Q: The target is a cold shock domain-containing protein from Streptomyces, and the binder is a 93-residue minibinder. What chemical problem does this site pose?
Target sequence: MPNTRTTSGTVLWRSPRGEFGLITPDGDGQPDLFVHRCDMATEPGAGQPAEGDAVVYELCDSARGPWARNVRKRD
Starting binder sequence: SKKFSKFTLDQVKFYFKRAIILIKRIAKKKKKFSEEIQKEIEEIIDEYFSLLSQLFEIVRKDEQTEEEEEQIEQISQQLENLQDLLQELVEEN

Folding the sequences together gives this model.
Amino acid sequence: MPNTRTTSGTVLWRSPRGEFGLITPDGDGQPDLFVHRCDMATEPGAGQPAEGDAVVYELCDSARGPWARNVRKRD
Amino acid sequence: SKKFSKFTLDQVKFYFKRAIILIKRIAKKKKKFSEEIQKEIEEIIDEYFSLLSQLFEIVRKDEQTEEEEEQIEQISQQLENLQDLLQELVEEN
């Protein structure tokens, strides 16, 4: 299948109530990505990705700056 | 005026990054703080990200109401105050 439409990384940190997170992209040298919880998937029974979880996401590189969307646990 | 939007997602990211820097500083010097100071820091961080989340939800919309514009001003002032307080607690203790 073609060009990946998703990018992968690891959740570096979550804010106290999970309002925000930081994702460290795979492929060193890239800056950590800001994500708001409304852009993180909530799995039934599992909740949202936690610190240390491997995730996949869509990179939004718009005029508003880089951020992650559709953040989901990998596998 | 629509042309004069002072609060964008870039502004939210700015406040977010500033808080992350202070949090990393706190983690580096953990356990130097008394229990009371640790609790104060925790409460300030909780409130900071709660307010920042509210701000994010307002500014991500294409348009804001007059009430929302007032909220942006009030929230941004609160964020600045909390940032200053947190920085003082970390640097003075």

A: The site mixes greasy and charged surface. The target's Trp13, Phe20, Phe34, His36 and Trp67 offer aromatic rings, with Leu22, Pro16 and Pro66 beside them. Around these sit charged residues: Arg17, Glu19, Asp32, Asp39 and Arg64. A binder has to cover the rings with well-fitted nonpolar side chains while giving the charges suitable partners. The starting design does this with two helices. Its Phe16, Phe49 and Phe56 lie against the aromatic patch, and its Arg60 pairs with target Asp39. Everything said here about structure and binding is a computational prediction; no assay stands behind it.

Q: The first candidate carries two mutations, K13L and F49I. Lys13 is on helix 1 against target Phe34; Phe49 is on helix 2 against Trp13, Ser15, Pro16 and Phe20. How does it fare?

A: The pair is computed to be unfavorable, so the starting design remains the working design. The candidate's predicted placement is too uncertain to say what Leu13 or Ile49 touches. K13L removes a positive charge and F49I removes an aromatic ring, but nothing here separates their effects.

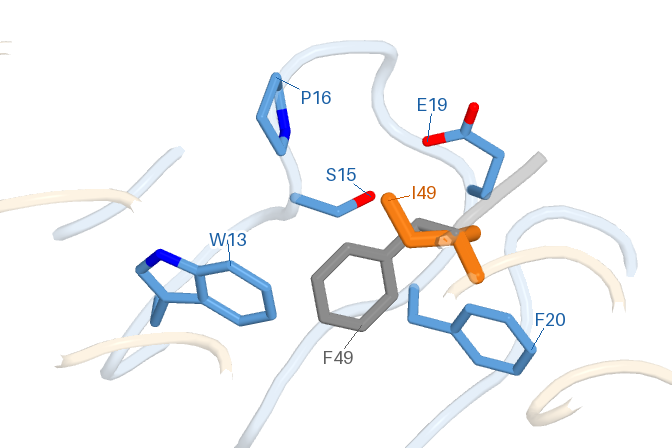
Close-up of F49I, with the old side chain in gray, the new one in orange and target residues Trp13, Ser15, Pro16, Glu19 and Phe20 in blue. Only one of the repeated predictions is pictured each time, with dashes for its possible hydrogen bonds; the text counts only contacts that most of the models share.

Q: The next candidate changes helix 1 twice, F16L and I23M. Phe16 touches target Trp13, Phe20, Leu22 and Phe34, while Ile23 only grazes Trp13. What happens?

A: Predicted affinity increases by a large margin, and both mutations enter the working design. Leu16 touches Phe20, Phe34 and Trp67, giving up Trp13 and Leu22. Met23 now reaches Pro16. Nearby, the binder's Val12 gains Phe20 and Asp46 gains Arg17, while Phe49 loses Phe20. The smaller Leu16 may let the helices settle better over the rings, but the two mutations arrive together and the gain can't be assigned to either.

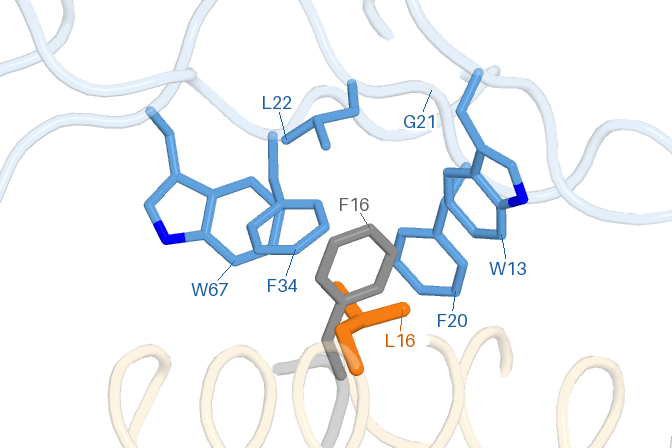
Close-up of F16L beside target residues Trp13, Phe20, Gly21, Leu22, Phe34 and Trp67.

Q: D46V is on helix 2, where Asp46 forms a salt bridge with target Arg17. What does replacing the charge with a nonpolar side chain do?

A: Predicted affinity is essentially unchanged, and the working design keeps Asp46. Val46 still lies against Arg17 but can't form the salt bridge. Perhaps this charge pair, near the rim of the site, contributes little overall.

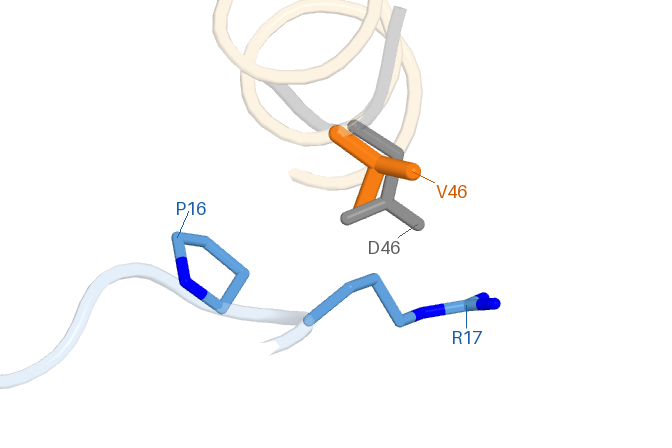
Close-up of D46V beside target residues Pro16 and Arg17.

Q: D46E keeps the negative charge at that position and lengthens the side chain. Does the extra reach matter?

A: Hardly at all: the candidate is computed to be level with the working design, which stays as it is. Glu46 keeps the salt bridge with Arg17 and shifts its packing to target Pro16. Elsewhere, the binder's Leu9 loses Trp67. With the charge pair already present, extra length may have little to add.

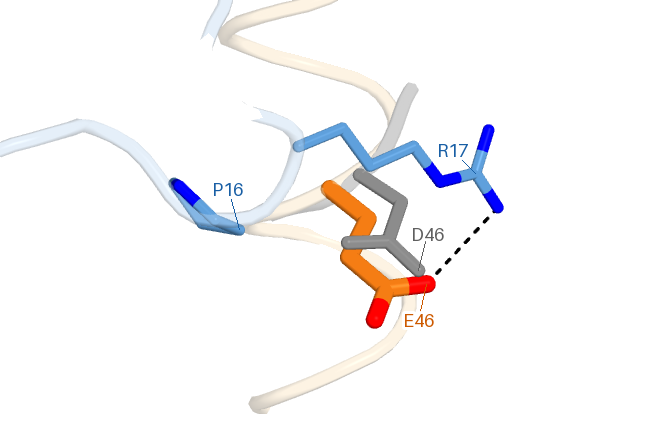
Close-up of D46E beside target residues Pro16 and Arg17.

Q: Three mutations come next: D10Q and F14T on helix 1, and S53D on helix 2. Asp10 grazes target Arg64 and Gly65, Phe14 has no lasting contact, and Ser53 touches Glu19 and hydrogen-bonds to His36. What is the result?

A: There is no clear change in predicted affinity, so none of the three is carried forward. Gln10 still only grazes the same residues, and Thr14 still touches nothing. Asp53 keeps both of Ser53's contacts and adds a salt bridge with target Arg37. That attraction may be offset by placing a second negative charge next to Glu19.

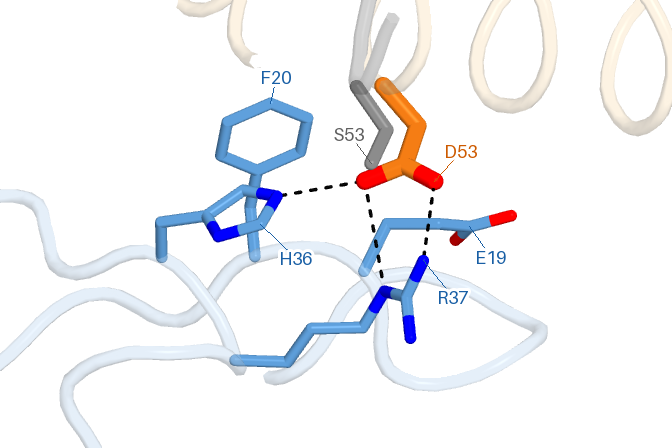
Close-up of S53D beside target residues Glu19, Phe20, His36 and Arg37.

Q: K13R exchanges one positive side chain for another. Lys13 lies against target Phe34 and Trp67 and hydrogen-bonds to the backbone of Pro66. How does Arg13 compare?

A: The mutation is computed to be favorable, and it joins the working design. Arg13 keeps Phe34 and Trp67 and packs against Pro66, although the hydrogen bond is gone. A likely reason is that arginine's larger, flat charged group suits an aromatic surface better than lysine's slender chain. As the only mutation, it accounts for the gain.

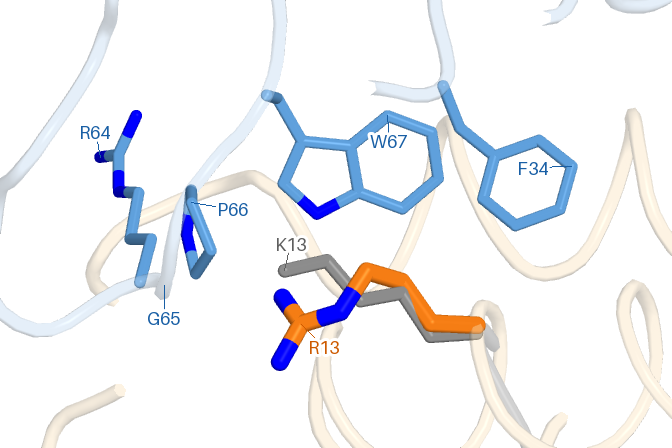
Close-up of K13R beside target residues Phe34, Arg64, Gly65, Pro66 and Trp67.

Q: The following candidate pairs D46Q with F49L, both on helix 2. Phe49 now covers target Trp13, Ser15, Pro16 and Glu19. Can leucine stand in?

A: Predicted affinity decreases sharply, and the working design is kept. Leu49 touches Pro16 and Phe20 but loses Trp13, Ser15 and Glu19. Gln46 merely brushes its neighbors and has no salt bridge. The whole binder also shifts, moving Leu9 from Arg64's side chain toward Gly65 and Pro66. Since D46V costs little, the lost ring at 49 is the likelier cause, though this pair doesn't prove it.

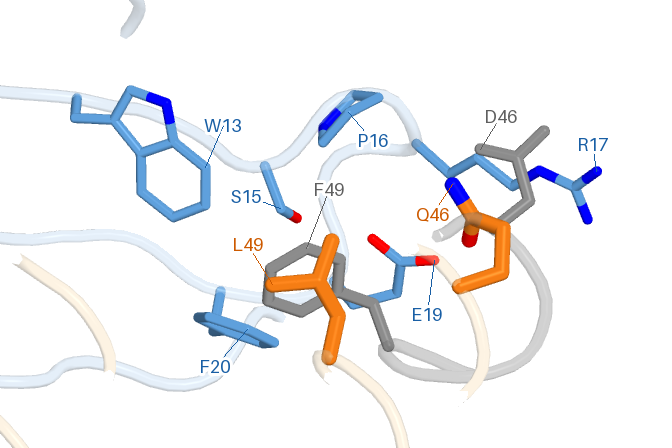
Close-up of F49L and D46Q beside target residues Trp13, Ser15, Pro16, Arg17, Glu19 and Phe20.

Q: L9Y, L16F and D46M come together. Leu9 touches target Arg64 and Trp67, Leu16 touches Phe20, Phe34 and Trp67, and Asp46 pairs with Arg17. What do they do as a set?

A: The set is computed to be unfavorable, and the working design doesn't change. Tyr9 adds Phe34 to its contacts, and Phe16 recovers Trp13 and Leu22 while losing Trp67. Met46 touches Pro16 and Arg17 without the salt bridge. Several contacts are gained, so the contacts don't explain the loss. The result does agree with the earlier pair in favoring leucine at 16, but again without isolating it.

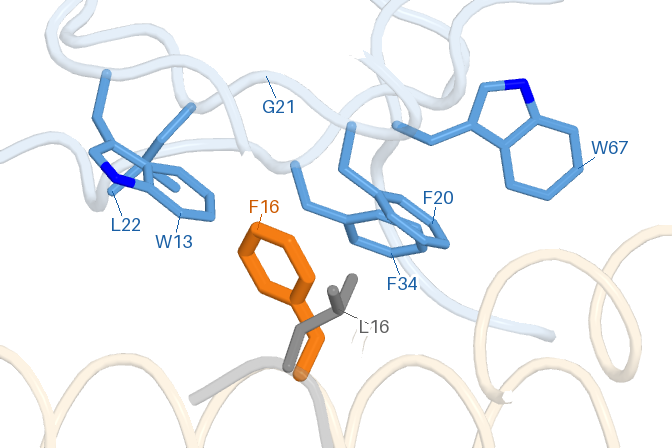
Close-up of L16F beside target residues Trp13, Phe20, Gly21, Leu22, Phe34 and Trp67.

Q: Another triple is D10P, S53L and D62G. Ser53 hydrogen-bonds to target His36, and Asp62, in a loop, forms a salt bridge with Arg64. What follows?

A: Predicted affinity drops by a large margin, and all three mutations are left out. The model finds no reliable placement, so the new contacts can't be read. Leu53 can't offer a side-chain hydrogen bond to His36, and Gly62 has no side chain to pair with Arg64. Either loss might contribute, as might Pro10.

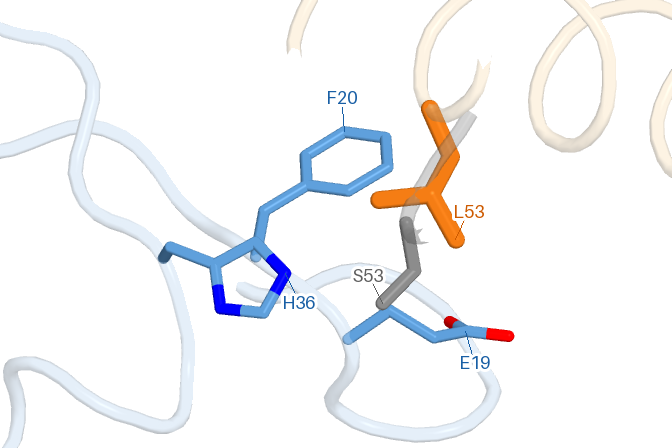
Close-up of S53L beside target residues Glu19, Phe20 and His36.

Q: L9F and D10F place two aromatic residues on helix 1, while E57L changes a helix 2 residue that touches target His36. How does this triple fare?

A: It is computed to be favorable, and the working design takes all three. Phe9 keeps Arg64 and Trp67 and adds Phe34 and Gly65. Phe10 lies against Arg64, Gly65 and Pro66, where Asp10 only grazed the first two. Both also hydrogen-bond to Arg64, backbone to backbone. Leu57 still touches His36, and Arg13 gains a hydrogen bond to the backbone of Asp32. The added nonpolar surface probably helps, but no single mutation can claim the gain.

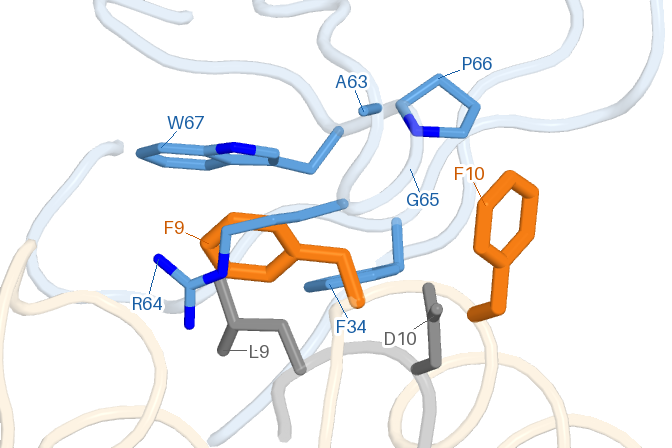
Close-up of L9F and D10F beside target residues Phe34, Ala63, Arg64, Gly65, Pro66 and Trp67.

Q: F9D puts an acid next to target Arg64, V59Y changes a residue whose backbone hydrogen-bonds to Arg64, and Q64D alters a loop residue that grazes it. Does the acid find a use?

A: Not enough of one: predicted affinity decreases, and the working design stands. Asp9 touches Arg64 and hydrogen-bonds to Trp67 but loses Phe34 and Gly65. Tyr59 packs on Arg64 in place of the backbone hydrogen bond, and Asp64 touches nothing. Phe10 also loses its backbone bond to Arg64. Asp9 lacks the greasy surface to cover the rings, which may be part of the cost.

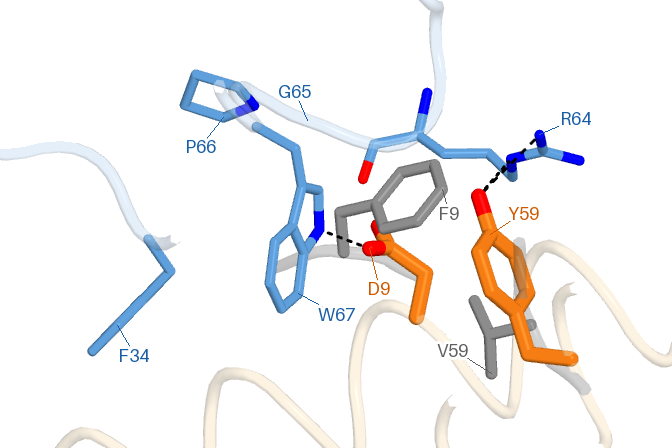
Close-up of F9D and V59Y beside target residues Phe34, Arg64, Gly65, Pro66 and Trp67.

Q: F49I now appears alone, with Phe49 lying against target Trp13, Ser15, Pro16 and Glu19. What does it show?

A: The mutation is computed to be strongly unfavorable, and Phe49 stays. Ile49 keeps Trp13, Ser15 and Pro16 and trades Glu19 for Phe20, so the contact list barely shrinks. The likely loss is the aromatic ring itself, whose flat face suits Trp13 and Pro16. This time no other mutation shares the blame.

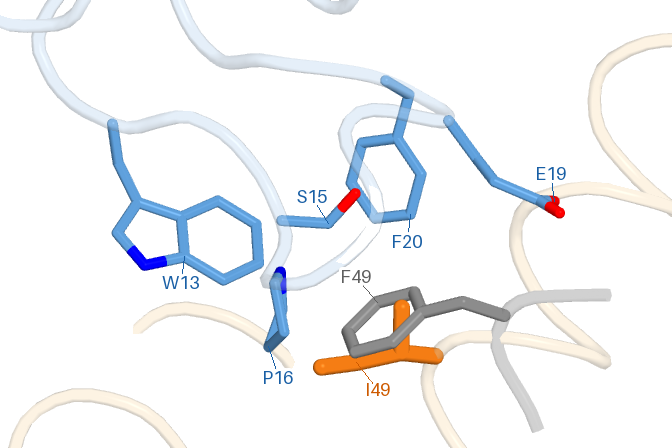
Close-up of F49I beside target residues Trp13, Ser15, Pro16, Glu19 and Phe20.

Q: T8K, F9E and K61N all affect the region near target Arg64. Thr8 packs there, Phe9 spans Phe34 to Trp67, and Lys61's backbone hydrogen-bonds to Arg64. What is the outcome?

A: Predicted affinity decreases, and the working design is unchanged. Lys8 loses contact, as might be expected of one positive charge facing another. Glu9 only grazes Arg64, and Asn61 loses the hydrogen bond. Phe10 keeps only Pro66. Val12, Arg13 and Leu16 gain Trp67, but this doesn't make up the difference. The three effects remain entangled.

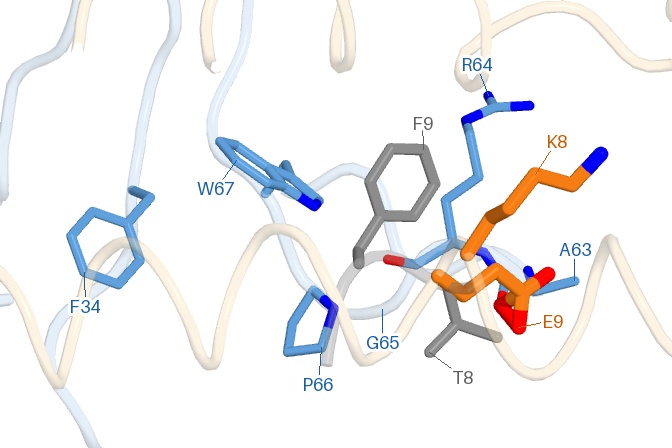
Close-up of F9E and T8K beside target residues Phe34, Ala63, Arg64, Gly65, Pro66 and Trp67.

Q: R60A tests a single helix 2 residue. Arg60 forms a salt bridge with target Asp39 and lies against Trp67. How much does that matter?

A: Enough to show: the mutation is computed to be unfavorable, and Arg60 is retained. Ala60 touches nothing, so both the charge pair and the cover over Trp67 disappear. Val12 gains Phe20, which doesn't compensate. The lost charge and bulk offer a simple explanation.

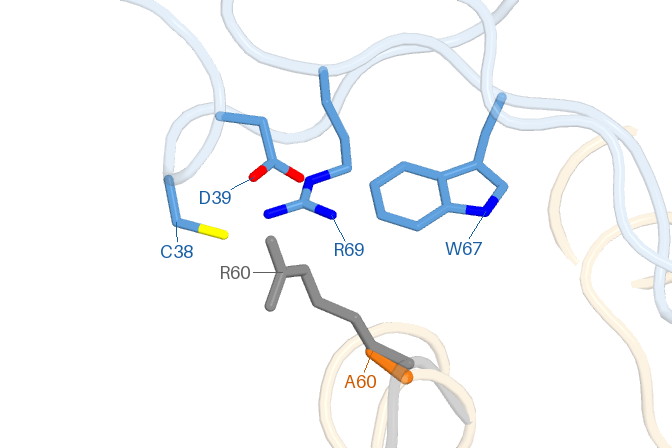
Close-up of R60A beside target residues Cys38, Asp39, Trp67 and Arg69.

Q: L52F enlarges a helix 2 side chain that lies against target Phe20. Does a ring help here?

A: No, predicted affinity falls steeply, and Leu52 stays. Phe52 does reach both Phe20 and Phe34. Meanwhile, Thr8 and Phe10 lose their contacts with Arg64 at the other end of the site. The larger side chain may be too bulky for this spot, pushing the binder out of its best fit.

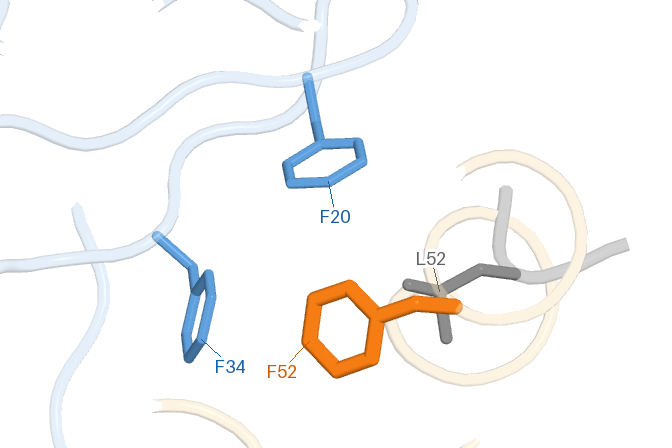
Close-up of L52F beside target residues Phe20 and Phe34.

Q: K17R, F56M and D62P make up one more triple. Lys17 forms a salt bridge with target Asp32, Phe56 covers Phe20, Phe34, His36 and Trp67, and Asp62 has no lasting contact. What is predicted?

A: A large decrease in affinity, so none is adopted. Arg17 loses the salt bridge despite keeping the charge. Met56 retains Phe20 and Phe34 but gives up His36 and Trp67, and Pro62 touches nothing. Phe9 and Phe10 also lose Arg64. Less aromatic cover from residue 56 is a plausible contributor, but the mutations aren't separated.

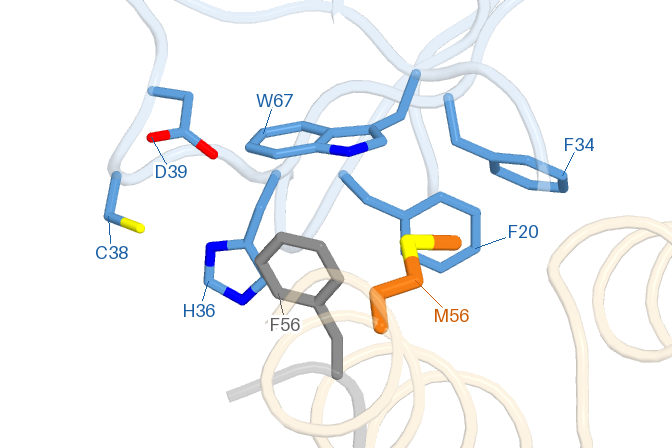
Close-up of F56M beside target residues Phe20, Phe34, His36, Cys38, Asp39 and Trp67.

Q: Which design is best overall?

A: It is the working design that combines F16L, I23M, K13R, L9F, D10F and E57L, and its predicted affinity is far above that of the start.
Final binder sequence: SKKFSKFTFFQVRFYLKRAIILMKRIAKKKKKFSEEIQKEIEEIIDEYFSLLSQLFLIVRKDEQTEEEEEQIEQISQQLENLQDLLQELVEEN

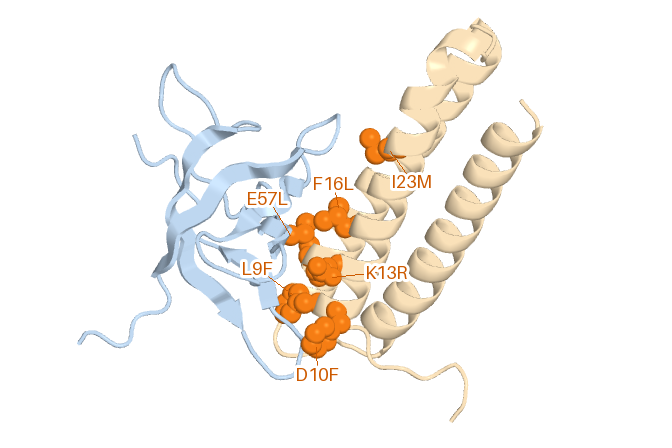
The whole final complex, with the target in pale blue, the binder in pale orange and the side chains that differ from the start as orange spheres.

Q: What, then, does this target want from a binder?

A: The predictions favor a nonpolar core with charges placed around it. Position 49 wants phenylalanine against target Trp13 and Pro16: isoleucine alone is costly, and leucine fares badly in a pair. Position 52 wants leucine, since phenylalanine alone is strongly unfavorable. Position 16 also appears to prefer leucine over phenylalanine, though only combined mutations show it. More contacts, then, don't guarantee a better prediction; fit matters too.

Among the charged positions, 13 favors arginine over lysine beside Phe34, and 60 needs its arginine for Asp39 and Trp67. Position 46 is tolerant, as valine and glutamate each change little. Lysine at 17 and serine at 53 have useful partners in Asp32 and His36, but their replacements were tested only in groups.

Near Arg64, phenylalanine at 9 and 10 belongs to a favorable set, while acids at 9 appear only in unfavorable ones. Phenylalanine at 56 is likewise best kept, with less certainty. The main things to avoid are giving up the ring at 49, adding bulk at 52 and stripping the charge from 60.